Recognition of a Corallincola YbjN domain by a helical minibinder

The site on this YbjN domain-containing protein from Corallincola posed two chemical problems at once. A helical patch of proline and leucine offered nonpolar surface to cover, while the neighboring loops presented charges, hydroxyls and backbone groups that give up water only at a cost. A 69-residue minibinder was edited against this site, with each round starting from the best design so far. All structures and effects on binding came from a model that predicts complexes and rates their interfaces, and none was measured.

Target: MVDTLIRPDRDQIQHWLDSFSVETYLCDNCQAIHLTALQRCEGVMEARLFTDPEWVLLSCEAELKPTGLLPLLGEMGNLNATYPTTKIFVDIQDSTLPRLVVSQSLYVGAGVTLKQFEHFFTQTSEIIEQVVGECNDNGVLMPNDEEAPVEASSTNTVH

Starting binder: NLLEELKEQLAQAKRQKARLMKALKEEMEEDEDKESPEAKEFYAQSEENLKAFWGARIAAIEERIKEAQ

Binder helix 1 initially ran along the target loop from I92 to P98 and reached K65, P66 and T67. Helix 2 covered the target's helical patch, from P66 to L73.

Round 1. Y43L sharply decreased predicted affinity. The tyrosine on helix 2 had rested against target T67, which leucine hardly reached, and binder Q16 lost contact with target Q93 and D94. The ring may have helped seat the whole binder.

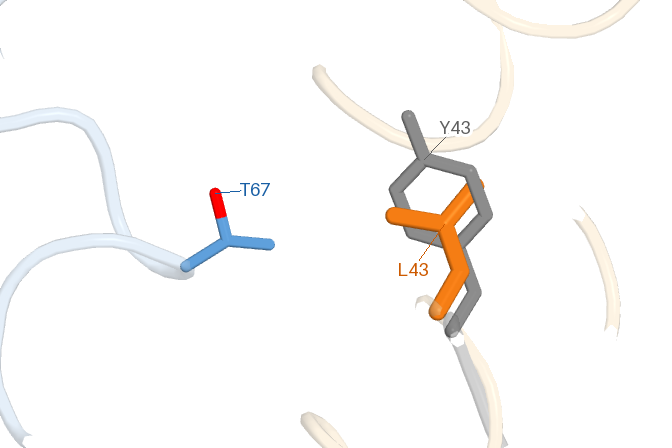
Y43L beside target T67, with the old side chain in gray, the new one in orange and the target in blue. Dashes in these pictures mark polar contacts in a single prediction; a bond that most other predictions lack is treated as absent in the text.

Round 2. Q12E+Q16E+L50N was strongly disfavored by the calculation, which gave no reliable binding mode. Both glutamines had touched target D94, and L50 had covered target P66 and L70. Charge repulsion and lost nonpolar contact were plausible causes, but could not be separated.

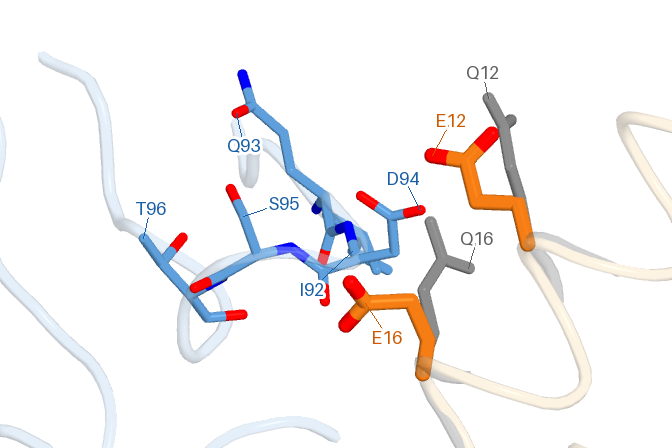
Q12E and Q16E, overlaid on the earlier pose, near target I92 through T96.

Round 3. Q16H ranked worse. Histidine still lay against target I92, Q93 and D94, but traded glutamine's hydrogen bond to the I92 backbone for one to D94. The new bond apparently did not make up for the old.

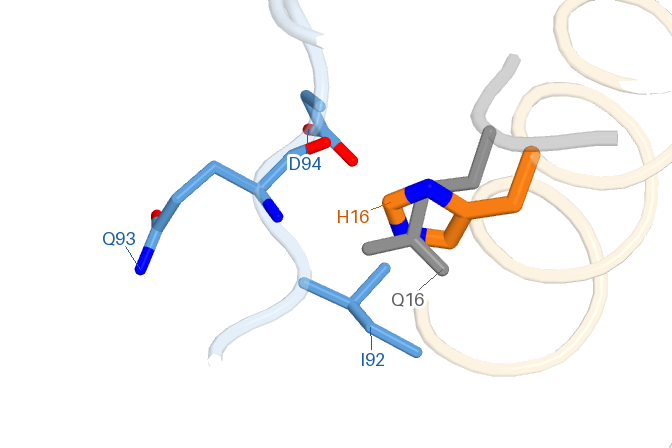
Q16H with target I92, Q93 and D94.

Round 4. With L20R, predicted affinity fell steeply, and the binder could not be placed with confidence. Leucine had sat against target P66 and P98, whose nonpolar rings would probably be poor neighbors for a long, charged side chain.

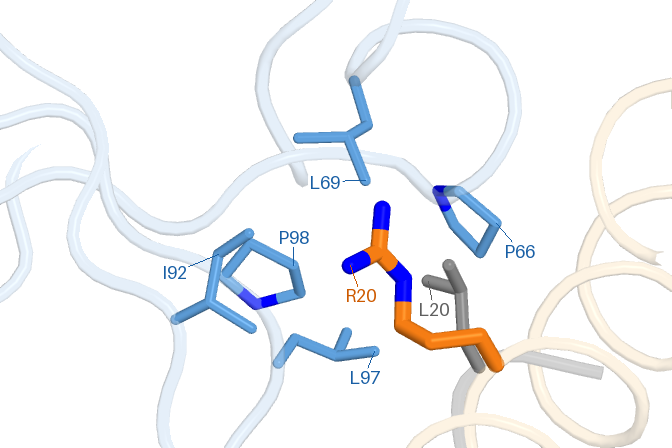
L20R, overlaid on the earlier pose, among target P66, L69, I92, L97 and P98.

Round 5. R15Q was disfavored. Arginine had formed a salt bridge with target D94, whereas the shorter, neutral glutamine only grazed it, suggesting that the charge pair contributed.

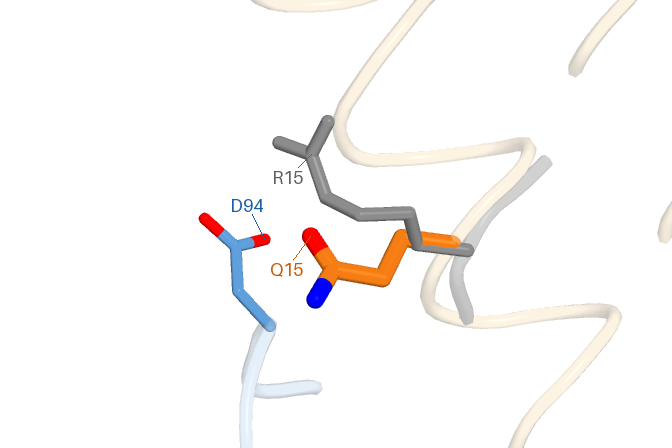
R15Q opposite target D94.

Round 6. R15F+E27D+N49Q ranked far worse and left the docking uncertain. Phenylalanine could not keep the salt bridge to target D94, and aspartate may have been too short for the hydrogen bonds that E27 made to target T67. Binder N49 had only brushed target L70. No single edit could be blamed.

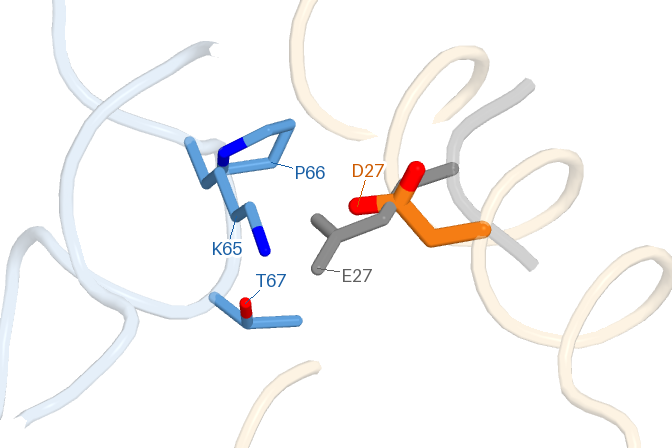
E27D near target K65, P66 and T67.

Round 7. R15H+L24F+F53L brought a large decrease in predicted affinity, with no dependable complex. The original side chains had engaged target D94, P66, and the L70 and L73 pair, respectively. A salt bridge and two nonpolar contacts were thus altered together, and any of them could have mattered.

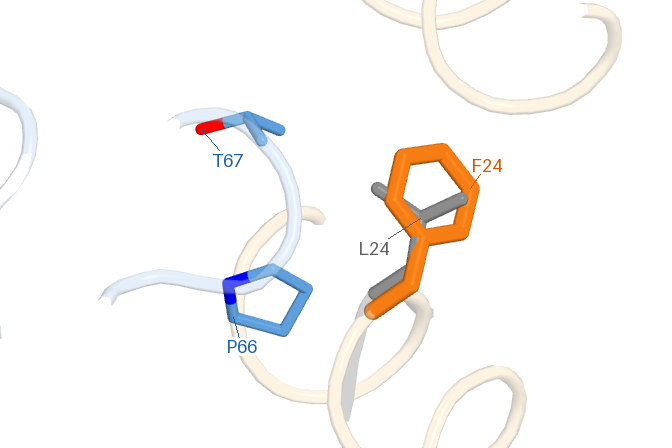
L24F beside target P66 and T67.

Round 8. E27F was heavily disfavored, and the binder's position was unresolved. Glutamate had lain against target K65 and hydrogen-bonded to both the backbone and side chain of T67. A phenyl ring can replace neither bond, which likely contributed to the loss.

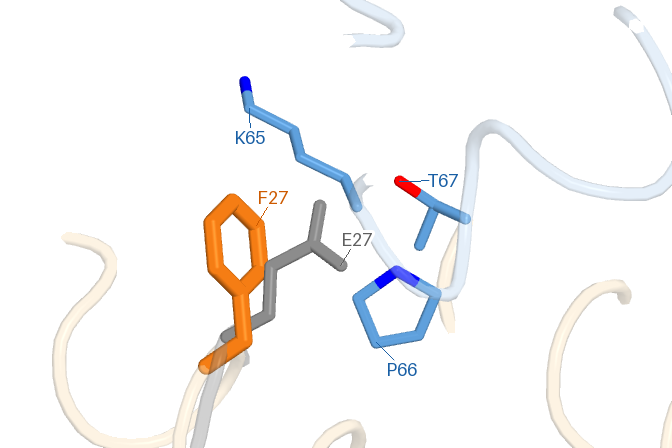
E27F, overlaid on the earlier pose, with target K65, P66 and T67.

Round 9. Y43K decreased predicted affinity. Like leucine, lysine scarcely met target T67, although its penalty was smaller. Both results suggested that tyrosine's broad ring supplied a contact that aliphatic chains did not.

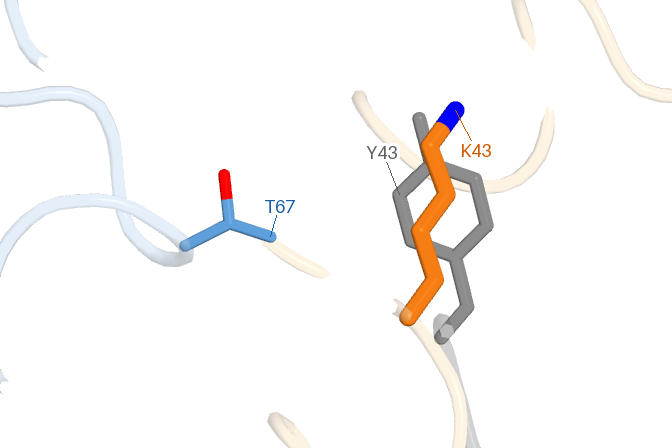
Y43K next to target T67.

Round 10. R19T+E27W+F42T ranked worse. Binder T19 kept a hydrogen bond to the backbone of target D94 but lost that to S95, and T42 retained little of phenylalanine's contact with target T67. W27 gave up the bonds to T67 and leaned on target K65, P66 and M142. A poorer hold on T67 was one possible cause, though the edits were not isolated.

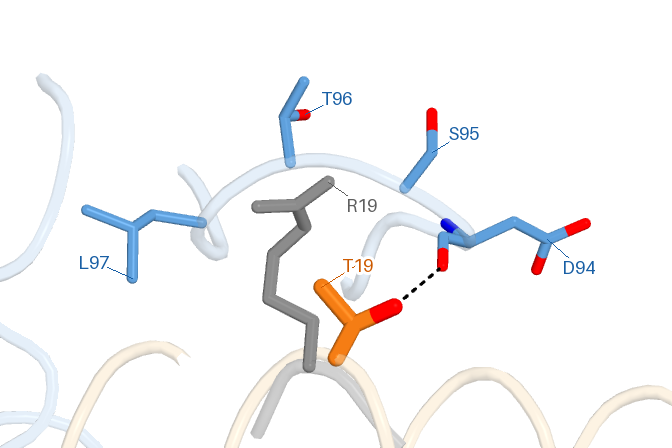
R19T along target D94, S95, T96 and L97.

Round 11. F53S lowered predicted affinity greatly, and no trustworthy arrangement emerged. Phenylalanine had spanned target L70 and L73, a hydrophobic surface that a small, polar serine presumably could not cover.

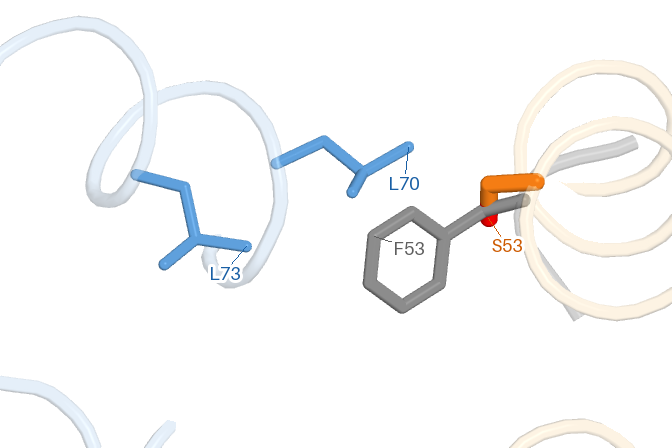
F53S, overlaid on the earlier pose, facing target L70 and L73.

Round 12. L20I increased predicted affinity and was carried forward. Isoleucine met the same target prolines, P66 and P98, while binder Q16 lost its contact with target D94. The contacts did not explain the gain, though the β-branched shape may have fitted better.

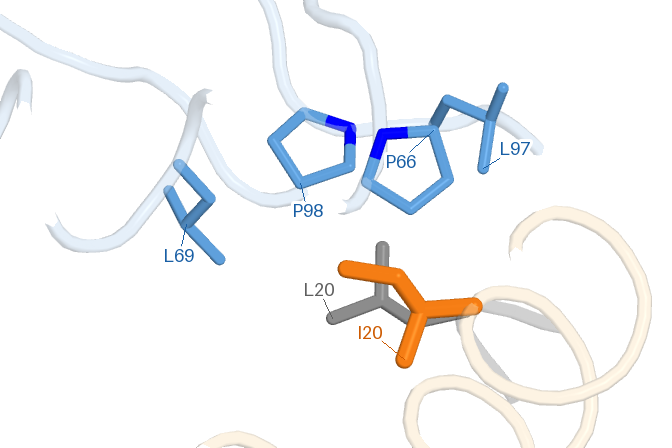
L20I among target P66, L69, L97 and P98.

Round 13. R19I left the ranking about unchanged and was not kept. Arginine had hydrogen-bonded to the backbone of target D94 and touched S95, T96 and L97, whereas isoleucine touched only S95. A new contact between binder I20 and target L69 may have offset the losses.

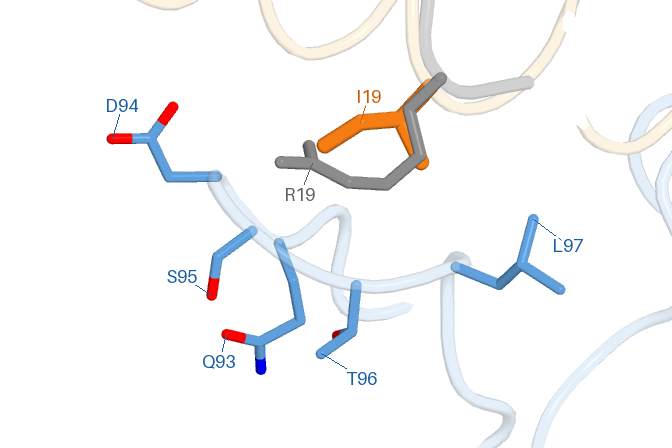
R19I along target Q93 through L97.

Round 14. Q12S was favored by the calculation and joined L20I in the best design so far. Glutamine had simply rested against target D94, while serine added a hydrogen bond, a natural pairing of hydroxyl and carboxylate. Binder R15 and Q16 also gained contact with D94, and F53 with target I92, perhaps because the smaller residue allowed a closer approach.

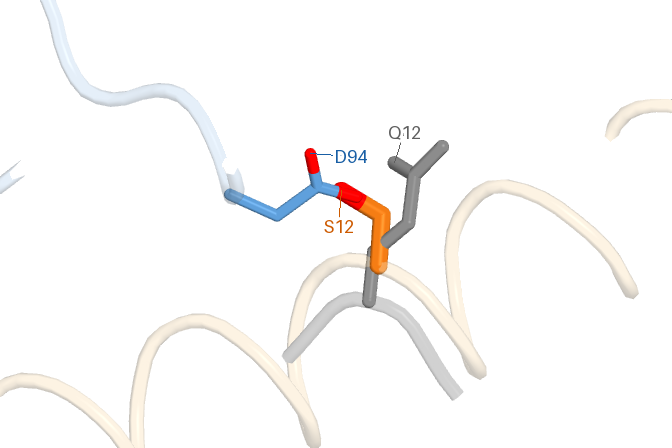
Q12S beside target D94.

Round 15. R19I, now made alongside S12, again left predicted affinity about level and was set aside. Isoleucine touched target D94 and S95 but lost the backbone hydrogen bond and the contacts with T96 and L97. Binder I20 once more reached target L69. Arginine's extra contacts therefore appeared replaceable.

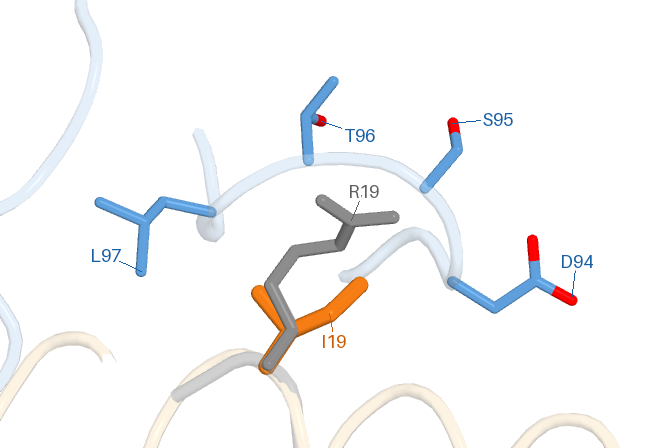
R19I with target D94, S95, T96 and L97.

Round 16. S12T ranked worse. Threonine stayed against target D94 without hydrogen-bonding to it. Binder R15 and Q16 lost their packing there, although Q16 gained a bond to the backbone of target Q93. The added methyl may have kept the hydroxyl from aligning.

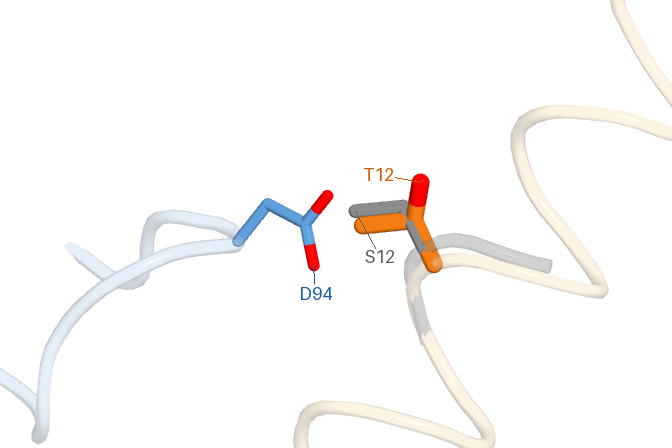
S12T beside target D94.

Round 17. With A23G+W54M+I61V, predicted affinity increased, and all three edits were kept. Glycine largely withdrew from target P66 and L97, methionine lost tryptophan's contact with target L69, and position 61 had no lasting target contact before or after. Elsewhere, binder Q16 regained its bond to the backbone of target I92, and L50 reached L69. Against this, binder S12 lost packing with target D94, R19 its backbone bond, and I20 its contact with target P66. The helices may have settled differently, but no one edit could be credited.

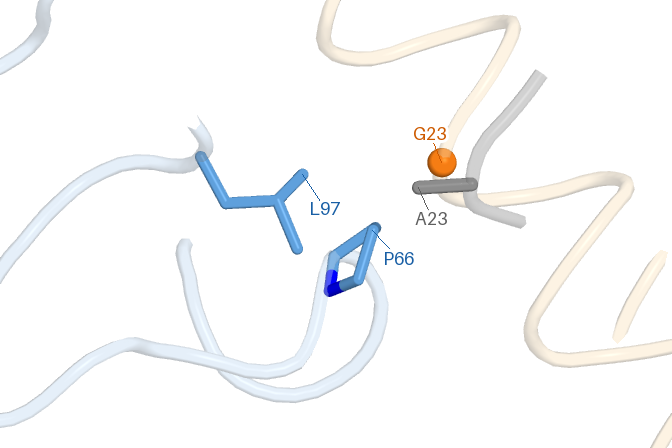
A23G near target P66 and L97.

Round 18. L50F was strongly disfavored. Leucine had fitted against target P66, L69 and L70, of which phenylalanine kept only L69. Binder F53 lost target I92, and binder E8 came near the like-charged target D94. The larger ring probably shifted the binder, and new contacts from R19 and L24 to target S95 and T67 did not compensate.

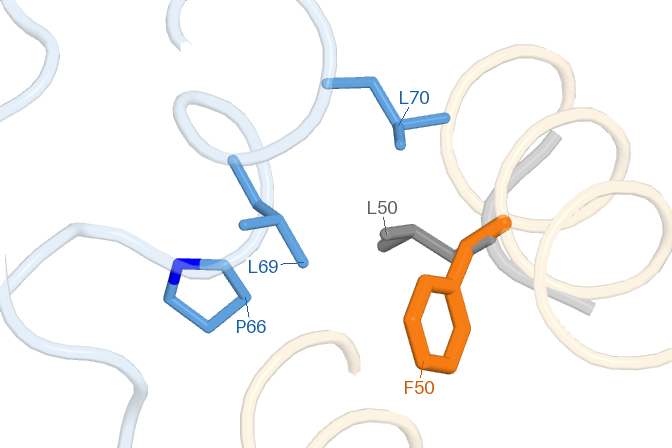
L50F among target P66, L69 and L70.

The best design overall came from round 17 and carried Q12S+L20I+A23G+W54M+I61V. It ranked far better than the start, and its interface was predicted with confidence.

Final binder: NLLEELKEQLASAKRQKARIMKGLKEEMEEDEDKESPEAKEFYAQSEENLKAFMGARIAAVEERIKEAQ

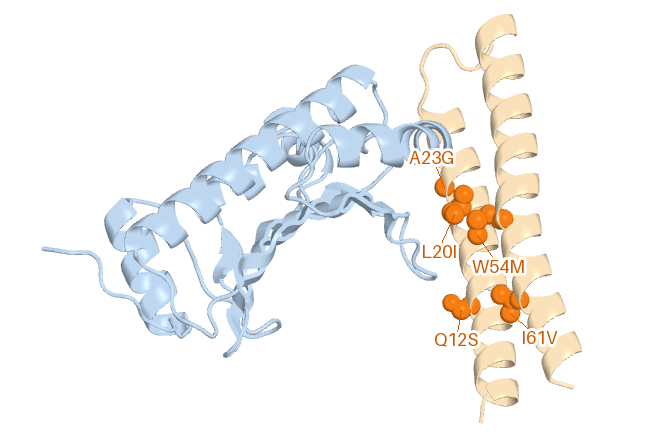
The final complex, with the target in pale blue, the binder in pale orange and the side chains that differ from the start as orange spheres.

Along the target loops, the predictions favored closely matched polar partners. Target D94 was best served by a small hydroxyl at binder position 12 and arginine at 15, the I92 backbone by glutamine at 16, and K65 and T67 by glutamate at 27. Position 19 accepted either arginine or isoleucine.

On the nonpolar surface, they favored isoleucine at binder position 20 against target P98, leucine at 50 among P66, L69 and L70, and phenylalanine at 53 across L70, L73 and I92. Tyrosine was preferred at 43, beside target T67. Binder L24 and F42 completed the interface but were never edited alone.

The changes to avoid, by these calculations, were a charge beside the target prolines, a small polar residue over its leucines, and loss of the salt bridge to D94 or the contacts with T67. Added bulk at binder positions 12 and 50 was disfavored even when the chemical character stayed the same.